Exploring a minibinder for a putative pre-16S rRNA nuclease

The target is a putative pre-16S rRNA nuclease from a Porticoccaceae bacterium, possibly just one domain of it.

Target sequence: MPRDARCQALIGFDFGLKRIGVATANITAKIATPLIVLNAKNGVPDWRSVSRIIDEWSPDLLVIGLPLNMDDSDGELSGRAKKFARQLSARFNKRAVMVDERLSSHEATKFRPSGKLDDLAAAFILETWLNAPSSASNP

Starting binder: MTEAEKLFMRKKKKWLSGSEENLLEGIKALKDEIKEILSKKNYDEEDLQNAYKYQRILIKELDKLLRSRQ

Predicted starting complex, target first:
């Protein structure tokens, strides 16, 4: 379970319809680092590639960014991200939580303005969770 | 060799010594190196990717160490 003494490894996801960014973090280190960008077809990755990542890193919690509209409303992309999180949880028997992507740190927006590094975006999603785990929501 | 690679090769014996403290030291040192790389207008992309790669190596070793204690 997240926040118990056994929860140490995290995998984070920056969901997108064409690409999904992936990052890893350790709770004791409180540091997230980018891992890989996966291709996706209409939000669907190669699940074998995801399985290899999960097997390699053995995460205790999966963290997915929640792309809300600026007025806090859900959009079509946020619904797709929630569905992706539920698919991850069901396929891999891991708890999945969502963090608001708008809560990214100022440093994250300063250093990586381009969209080319989706795995870096996933690292900032993990950092958001590390800084405020109680703010996460269920998909 | 990139600067991150030079740093890692110089420190890897200490950082990978099996000590939680030394692993954390390495993870933080690479975080600081990444900040330094990104502070430059035309930062070296290969250097950045190496720094992330080495940080992932240390994070994975920390994960393994902490699991072995449970």
């Amino acid at each position: 379970m997240p926040r118990d003494a056994r929860c140490q490894a995290l995998i984070g996801f920056d969901f997108g319809l064409k690409r999904i960014g992936v990052a890893t973090a350790n709770i004791t280190a409180k540091i997230a680092t980018p891992l890989i960008v996966l291709n996706a077809k209409n939000g669907v990755p190669d699940w074998r590639s995801v399985s290899r990542i999960i097997d390699e890193w053995s995460p205790d919690l999966l963290v997915i960014g929640l792309p809300l509209n600026m007025d806090d409303s859900d959009g079509e992309l946020s619904g797709r991200a929630k569905k992706f999180a539920r698919q991850l949880s069901a396929r891999f028997n891991k708890r999945a939580v969502m963090v608001d992507e708008r809560l990214s740190s100022h440093e994250a927006t300063k250093f990586r303005p381009s969209g080319k590094l989706d795995d870096l975006a996933a690292a900032f999603i993990l950092e958001t969770w590390l800084n405020a785990p109680s703010s996460a929501s269920n998909p | 060799m990139t600067e991150a690679e030079k740093l890692f090769m110089r420190k890897k014996k200490k950082w990978l010594s099996g000590s939680e403290e030394n692993l954390l030291e390495g993870i933080k040192a690479l975080k600081d190196e990444i900040k330094e790389i990104l502070s430059k207008k035309n930062y070296d992309e290969e250097d950045l990717q190496n720094a992330y790669k080495y940080q992932r190596i240390l994070i994975k070793e920390l994960d393994k160490l902490l699991r072995s204690r449970q």

All structures here are models, and every statement about binding is a prediction drawn from them, not a measurement.

Problem: What does N22G, in the binder's second helix, do to the starting design?

Solution: The change is predicted to be beneficial. Neither Asn22 nor Gly22 keeps in contact with the target, so the interface does not explain the gain. The mutant becomes the parent, the design on which further changes are made.

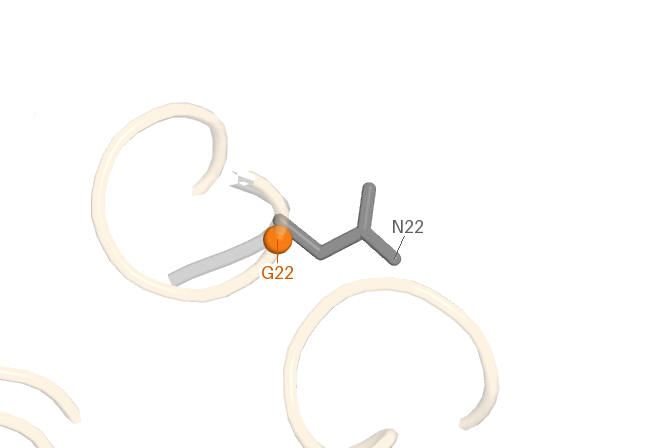
N22G has no target residue near enough to draw; close-ups show old side chains in gray, new ones in orange and target residues in blue. Dashes in these pictures mark polar contacts in a single prediction; the text counts only contacts that most of the models share.

Problem: How does the parent respond to L38G in helix 2 with K60I in helix 3?

Solution: Predicted binding is greatly reduced, and the mutant cannot be placed reliably on the target. Lys60 lies against the target's Glu56 and Trp57, forming a salt bridge with Glu56 that isoleucine cannot make. Leu38 has no lasting contact in this parent, but glycine may loosen its helix. Either change could be responsible, and both are dropped.

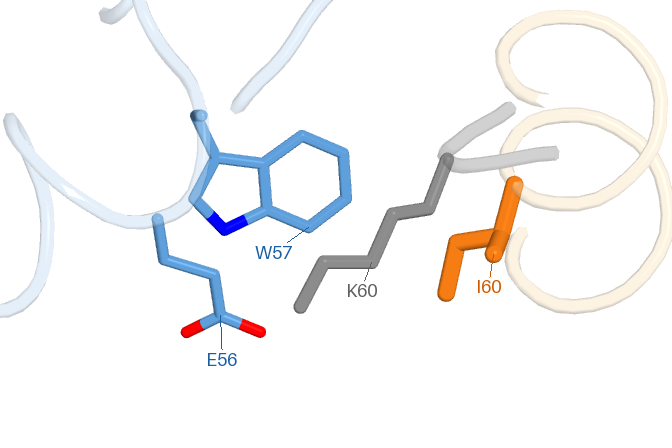
K60I with the target's Glu56 and Trp57.

Problem: What follows from I27L in helix 2 and L62M in helix 3?

Solution: The pair is predicted to be neutral. Ile27 meets the target's Ala29 and Ile31, Leu27 only Ile31, while Met62 takes over Leu62's contact with the target's Asn26. Binder Ile59 gains the target's Ile31, and binder Leu24 loses its Thr28. These hydrophobic swaps seem to balance out, and the parent stays.

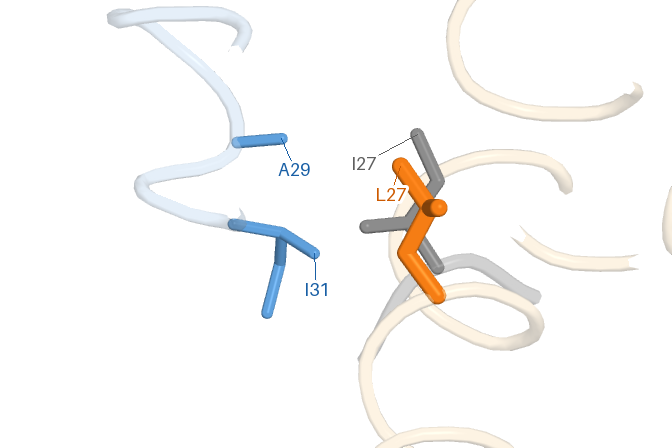
I27L beside the target's Ala29 and Ile31.

Problem: How do K28Q and K31E, both in helix 2, affect the binder?

Solution: Predicted affinity is higher. Gln28 only grazes the target's Ile31, as Lys28 did, and Glu31 rests on that same isoleucine, as Lys31 did. Glu31 also brings a negative charge near the target's Glu127, normally unfavorable, so the contacts do not account for the gain. Both changes enter the parent.

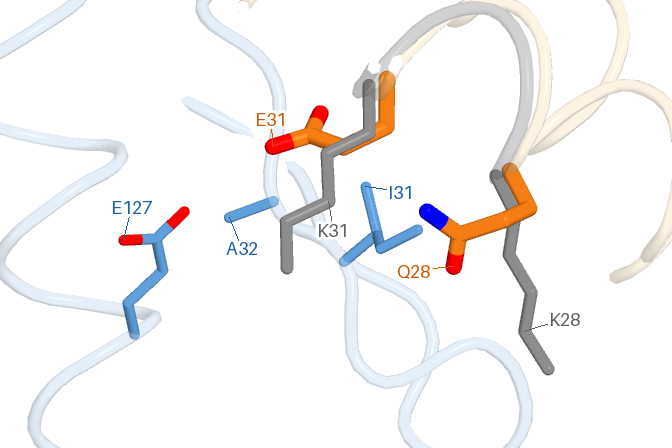
K31E and K28Q with the target's Ile31, Ala32 and Glu127.

Problem: What happens with E31L in helix 2 and I59V in helix 3?

Solution: The modelled interaction gets much weaker, with no dependable binding arrangement. Leucine removes the like-charge pairing of binder Glu31 with the target's Glu127, but adds a greasy side chain near that acid. Valine shortens Ile59, which sits against the target's Thr33, and might leave a gap. The effects cannot be separated, and neither change is kept.

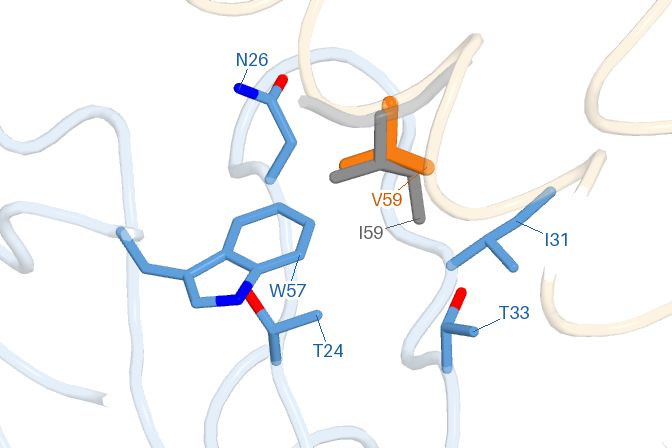
I59V amid the target's Thr24, Asn26, Ile31, Thr33 and Trp57.

Problem: What is the effect of R67W, near the end of helix 3?

Solution: It is predicted to weaken binding. Arg67 forms a salt bridge with the target's Asp60 and a hydrogen bond to its Ser58 backbone. Trp67 makes neither, merely brushing the target's Arg3, Arg6 and Asp60. A new contact from binder Leu66 to the target's Thr28 apparently cannot replace these polar bonds, so Arg67 stays.

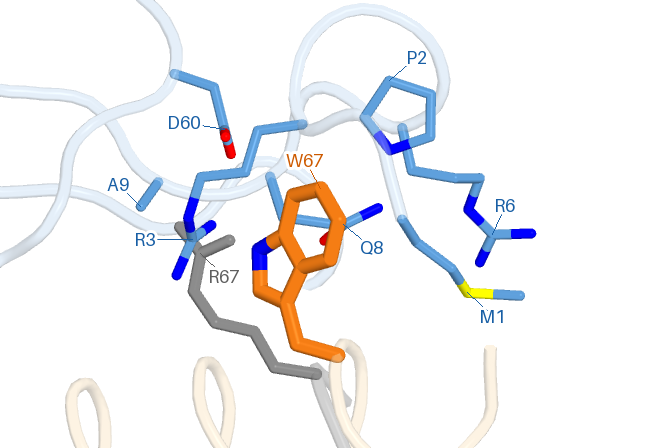
R67W with nearby target residues, including Arg3, Arg6 and Asp60.

Problem: How does a mutant with K60Y in helix 3 and Q70I at the C-terminus fare?

Solution: Its predicted affinity is far lower. Tyr60 still lies against the target's Glu56 and Trp57, but the salt bridge is gone. Gln70 only skims the target's Ala5, and Ile70 holds no contact. The missing charge is the likelier cause, though not isolated, and the parent is retained.

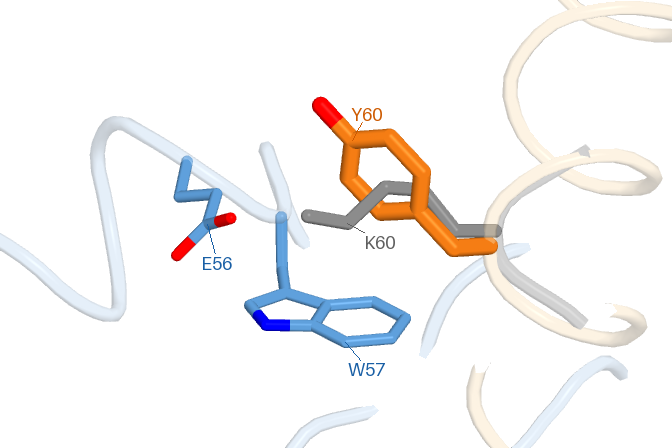
K60Y with the target's Glu56 and Trp57.

Problem: Does L24V in helix 2 make a difference?

Solution: Predicted binding is essentially unchanged. Leu24 covers the target's Thr28 and Ala29, whereas the shorter valine scarcely reaches Thr28. Binder Gln28 settles onto the target's Ile31, perhaps compensating. The parent keeps leucine.

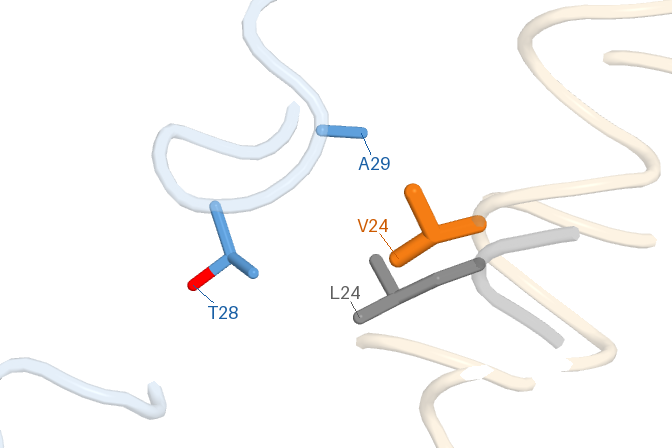
L24V beside the target's Thr28 and Ala29.

Problem: What comes of combining L24F in helix 2 with R56I in helix 3?

Solution: The combination is predicted to be strongly deleterious. Phe24 preserves leucine's contacts with the target's Thr28 and Ala29. Ile56 meets the target's Thr33, Leu35 and Trp57, but lacks Arg56's hydrogen bond to the Pro34 backbone. Binder Tyr52 gains the target's Thr33, while binder Gln55 and Ile59 stop nestling against it and Leu66 leaves the target's Gln8. This suggests that helix 3 shifts without its arginine, although Phe24 may contribute. Both changes are discarded.

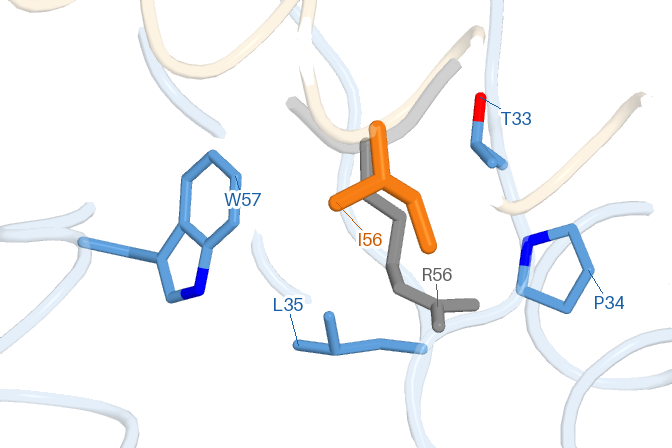
R56I with the target's Thr33, Pro34, Leu35 and Trp57.

Problem: What does K11N in helix 1 do?

Solution: It is predicted to be neutral. Neither lysine nor asparagine engages the target from here, which probably explains the indifference. The parent stands.

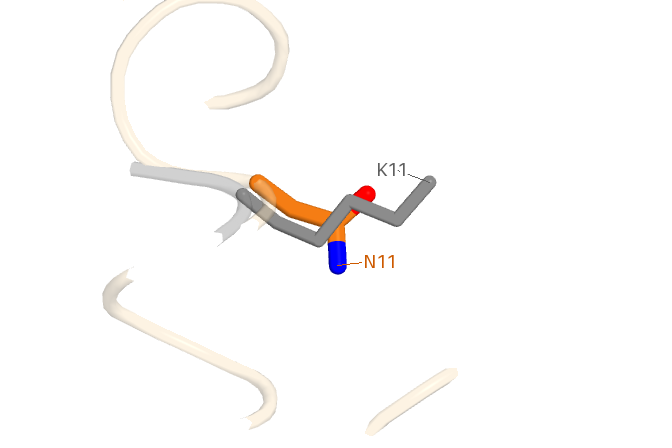
K11N, with no target residue close enough to draw.

Problem: What if E31L in helix 2 is paired with R67I in helix 3?

Solution: Predicted binding is sharply reduced, and the model finds no trustworthy placement. Isoleucine cannot reproduce Arg67's bonds to the target's Asp60 and Ser58. Leu31, replacing the glutamate beside the target's Ile31, appears in both this mutant and the I59V one, making it suspect, but it is never tested alone. Neither change is adopted.

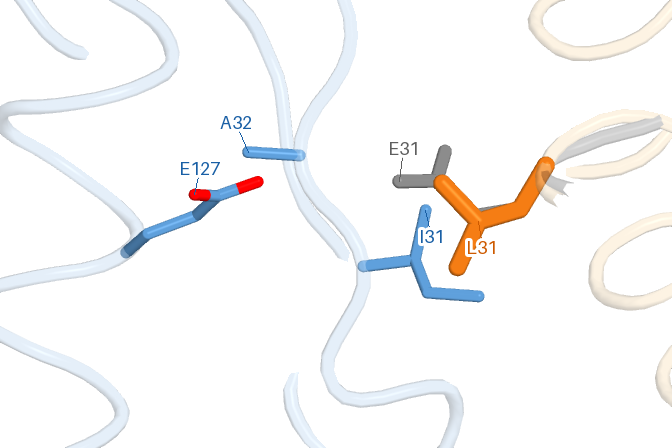
E31L, laid onto the earlier design's pose, with the target's Ile31, Ala32 and Glu127.

Problem: How do Q49L and K60M, both in helix 3, turn out?

Solution: They are predicted to weaken binding greatly. Position 49 stays clear of the target either way. Met60 keeps lysine's contacts with the target's Glu56 and Trp57 but forms no salt bridge. Binder Tyr52 gains the target's Leu120, and binder Gln55 loses its snug fit on Thr33 of the target. Since methionine roughly matches lysine's shape, the charge appears to matter, as the isoleucine and tyrosine mutants also suggest. Lys60 and Gln49 remain.

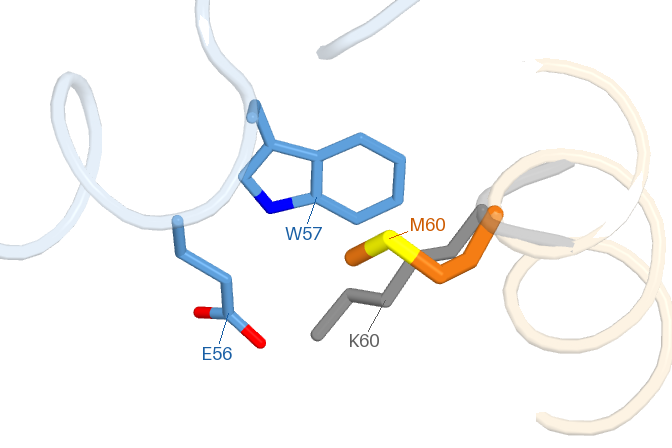
K60M with the target's Glu56 and Trp57.

Problem: What results from Y52M in helix 3?

Solution: Predicted affinity is lower. Tyr52 rests on the target's Pro34; Met52 reaches both Pro34 and Leu120, while binder Leu66 loses the target's Gln8. A flat aromatic ring may suit proline better than a flexible chain does, even one with an extra contact. Tyrosine is kept.

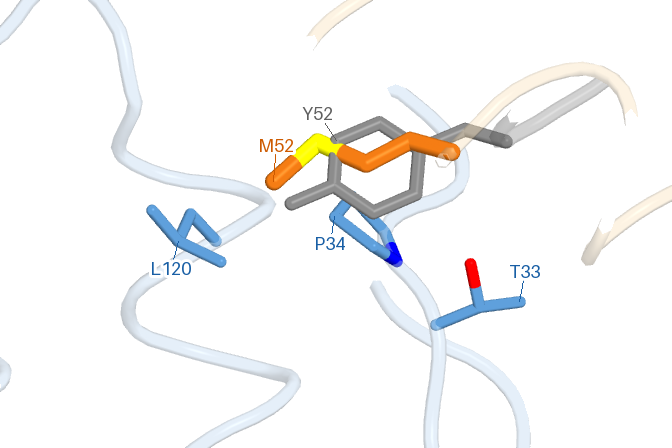
Y52M with the target's Thr33, Pro34 and Leu120.

Problem: What do Y52Q and D63F do together in helix 3?

Solution: The modelled interaction gets far weaker, and the binder's position becomes uncertain. Glutamine removes the ring that meets the target's Pro34. Phenylalanine adds bulk where Asp63 lightly touches the target's Ala9, Asn26 and Trp57, and may crowd them. Either could be the cause, and the parent is unaltered.

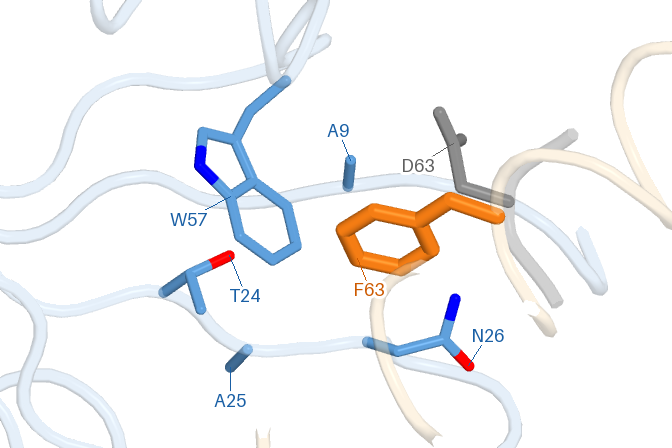
D63F amid the target's Ala9, Thr24, Ala25, Asn26 and Trp57.

Problem: What about E31R in helix 2 with L62F in helix 3?

Solution: This mutant is predicted to be highly deleterious. Arg31 keeps contact with the target's Ile31 and ends the like-charge pairing with Glu127, yet gains no salt bridge. Phe62 spreads beyond leucine's partner, the target's Asn26, onto Thr28 and Ala29. Binder Leu24 and Gln55 lose close contacts with the target's Thr28 and Thr33, respectively. The ring may displace its neighbors, or arginine may be unsuitable; neither is carried forward.

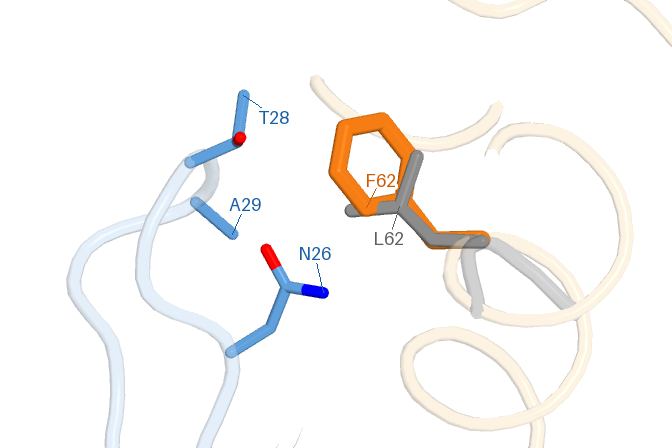
L62F with the target's Asn26, Thr28 and Ala29.

Problem: How does the binder take E20M in helix 2 and E45K in helix 3?

Solution: Predicted binding is reduced. Met20, like Glu20, only glances off the target's Thr28, and position 45 has no persistent contact with either side chain. The contacts offer no explanation, and both glutamates stay.

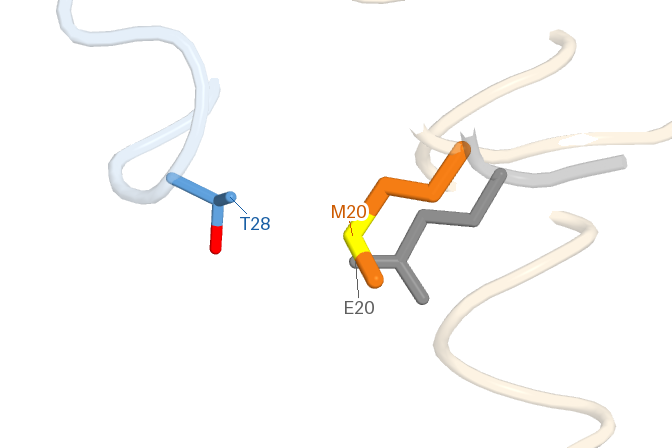
E20M near the target's Thr28.

Problem: What is the outcome of L38F in helix 2 plus Q55L in helix 3?

Solution: The modelled interaction gets weaker. Leu38 meets the target's Phe111 in this comparison, whereas Phe38 meets Ala108 and Phe124. Leu55 lies against the target's Ile31 and Thr33 but gives up Gln55's hydrogen bond to Thr33. Binder Tyr52 and Ile59 gain contacts, while binder Leu24 loses the target's Thr28 and Lys60 fits less closely against the target's Glu56. Added hydrophobic contact seems not to repay these losses, and the pair is set aside.

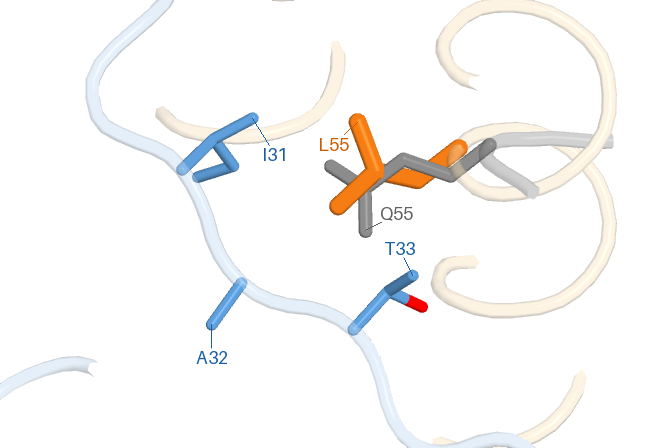
Q55L with the target's Ile31, Ala32 and Thr33.

Problem: What do D63N and S68A, both in helix 3, bring?

Solution: They are predicted to strengthen binding. The parent's Asp63 only brushes the target's Ala9, Asn26 and Trp57, whereas Asn63 hydrogen-bonds to Asn26, as aspartate did in the starting design. A neutral amide may be easier to bury here. Position 68 stays off the target, though alanine could steady the helix. Both changes are kept, and neither can be credited alone.

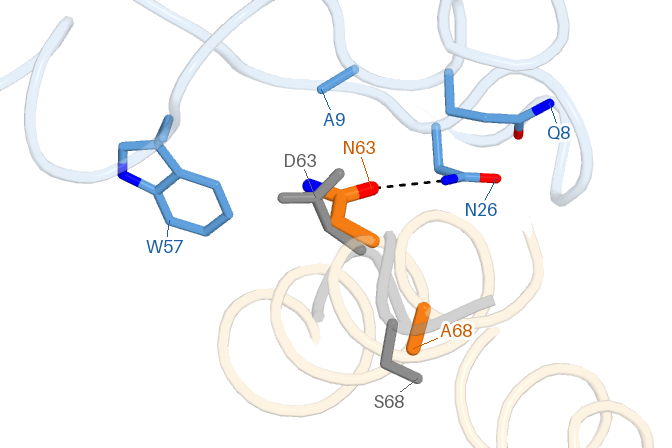
D63N and S68A with the target's Gln8, Ala9, Asn26 and Trp57.

This last mutant is the best design overall. It carries N22G, K28Q, K31E, D63N and S68A, has a confidently modelled interface, and is predicted to bind much more strongly than the starting design.

Final binder: MTEAEKLFMRKKKKWLSGSEEGLLEGIQALEDEIKEILSKKNYDEEDLQNAYKYQRILIKELNKLLRARQ

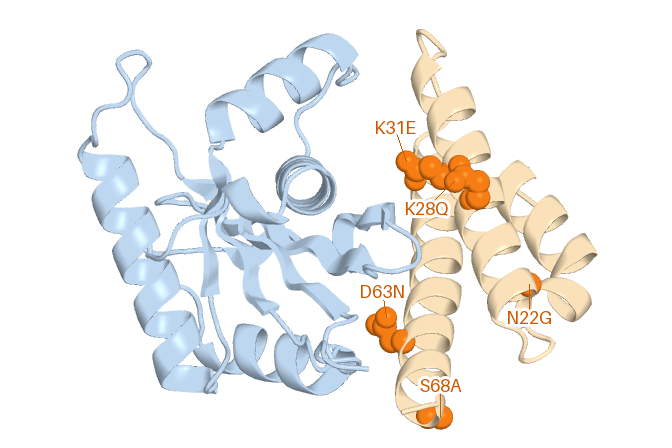
The whole final complex, with the target pale blue, the binder pale orange and side chains that differ from the start as orange spheres.

The predictions favor a binder whose third helix carries the interface with well-placed polar groups. These are Lys60 for the target's Glu56, Arg67 for its Asp60 and Ser58 backbone, Arg56 for its Pro34 backbone, Gln55 for its Thr33, and Asn63 for its Asn26. Of these, only Arg67 is tested by a single change.

Around them, the models favor aromatic Tyr52 against the target's Pro34 and medium-sized hydrophobic side chains at binder positions 24, 27, 59 and 62, facing the target's stretch from Asn26 to Thr33. Conservative swaps appear tolerated at 24, 27 and 62. Gly22, Gln28 and Glu31 are worth retaining, though their contacts do not say why. The predictions argue against trading salt bridges or hydrogen bonds for hydrophobic bulk and, less certainly, against phenylalanine at binder positions 62 or 63 and leucine or arginine at 31.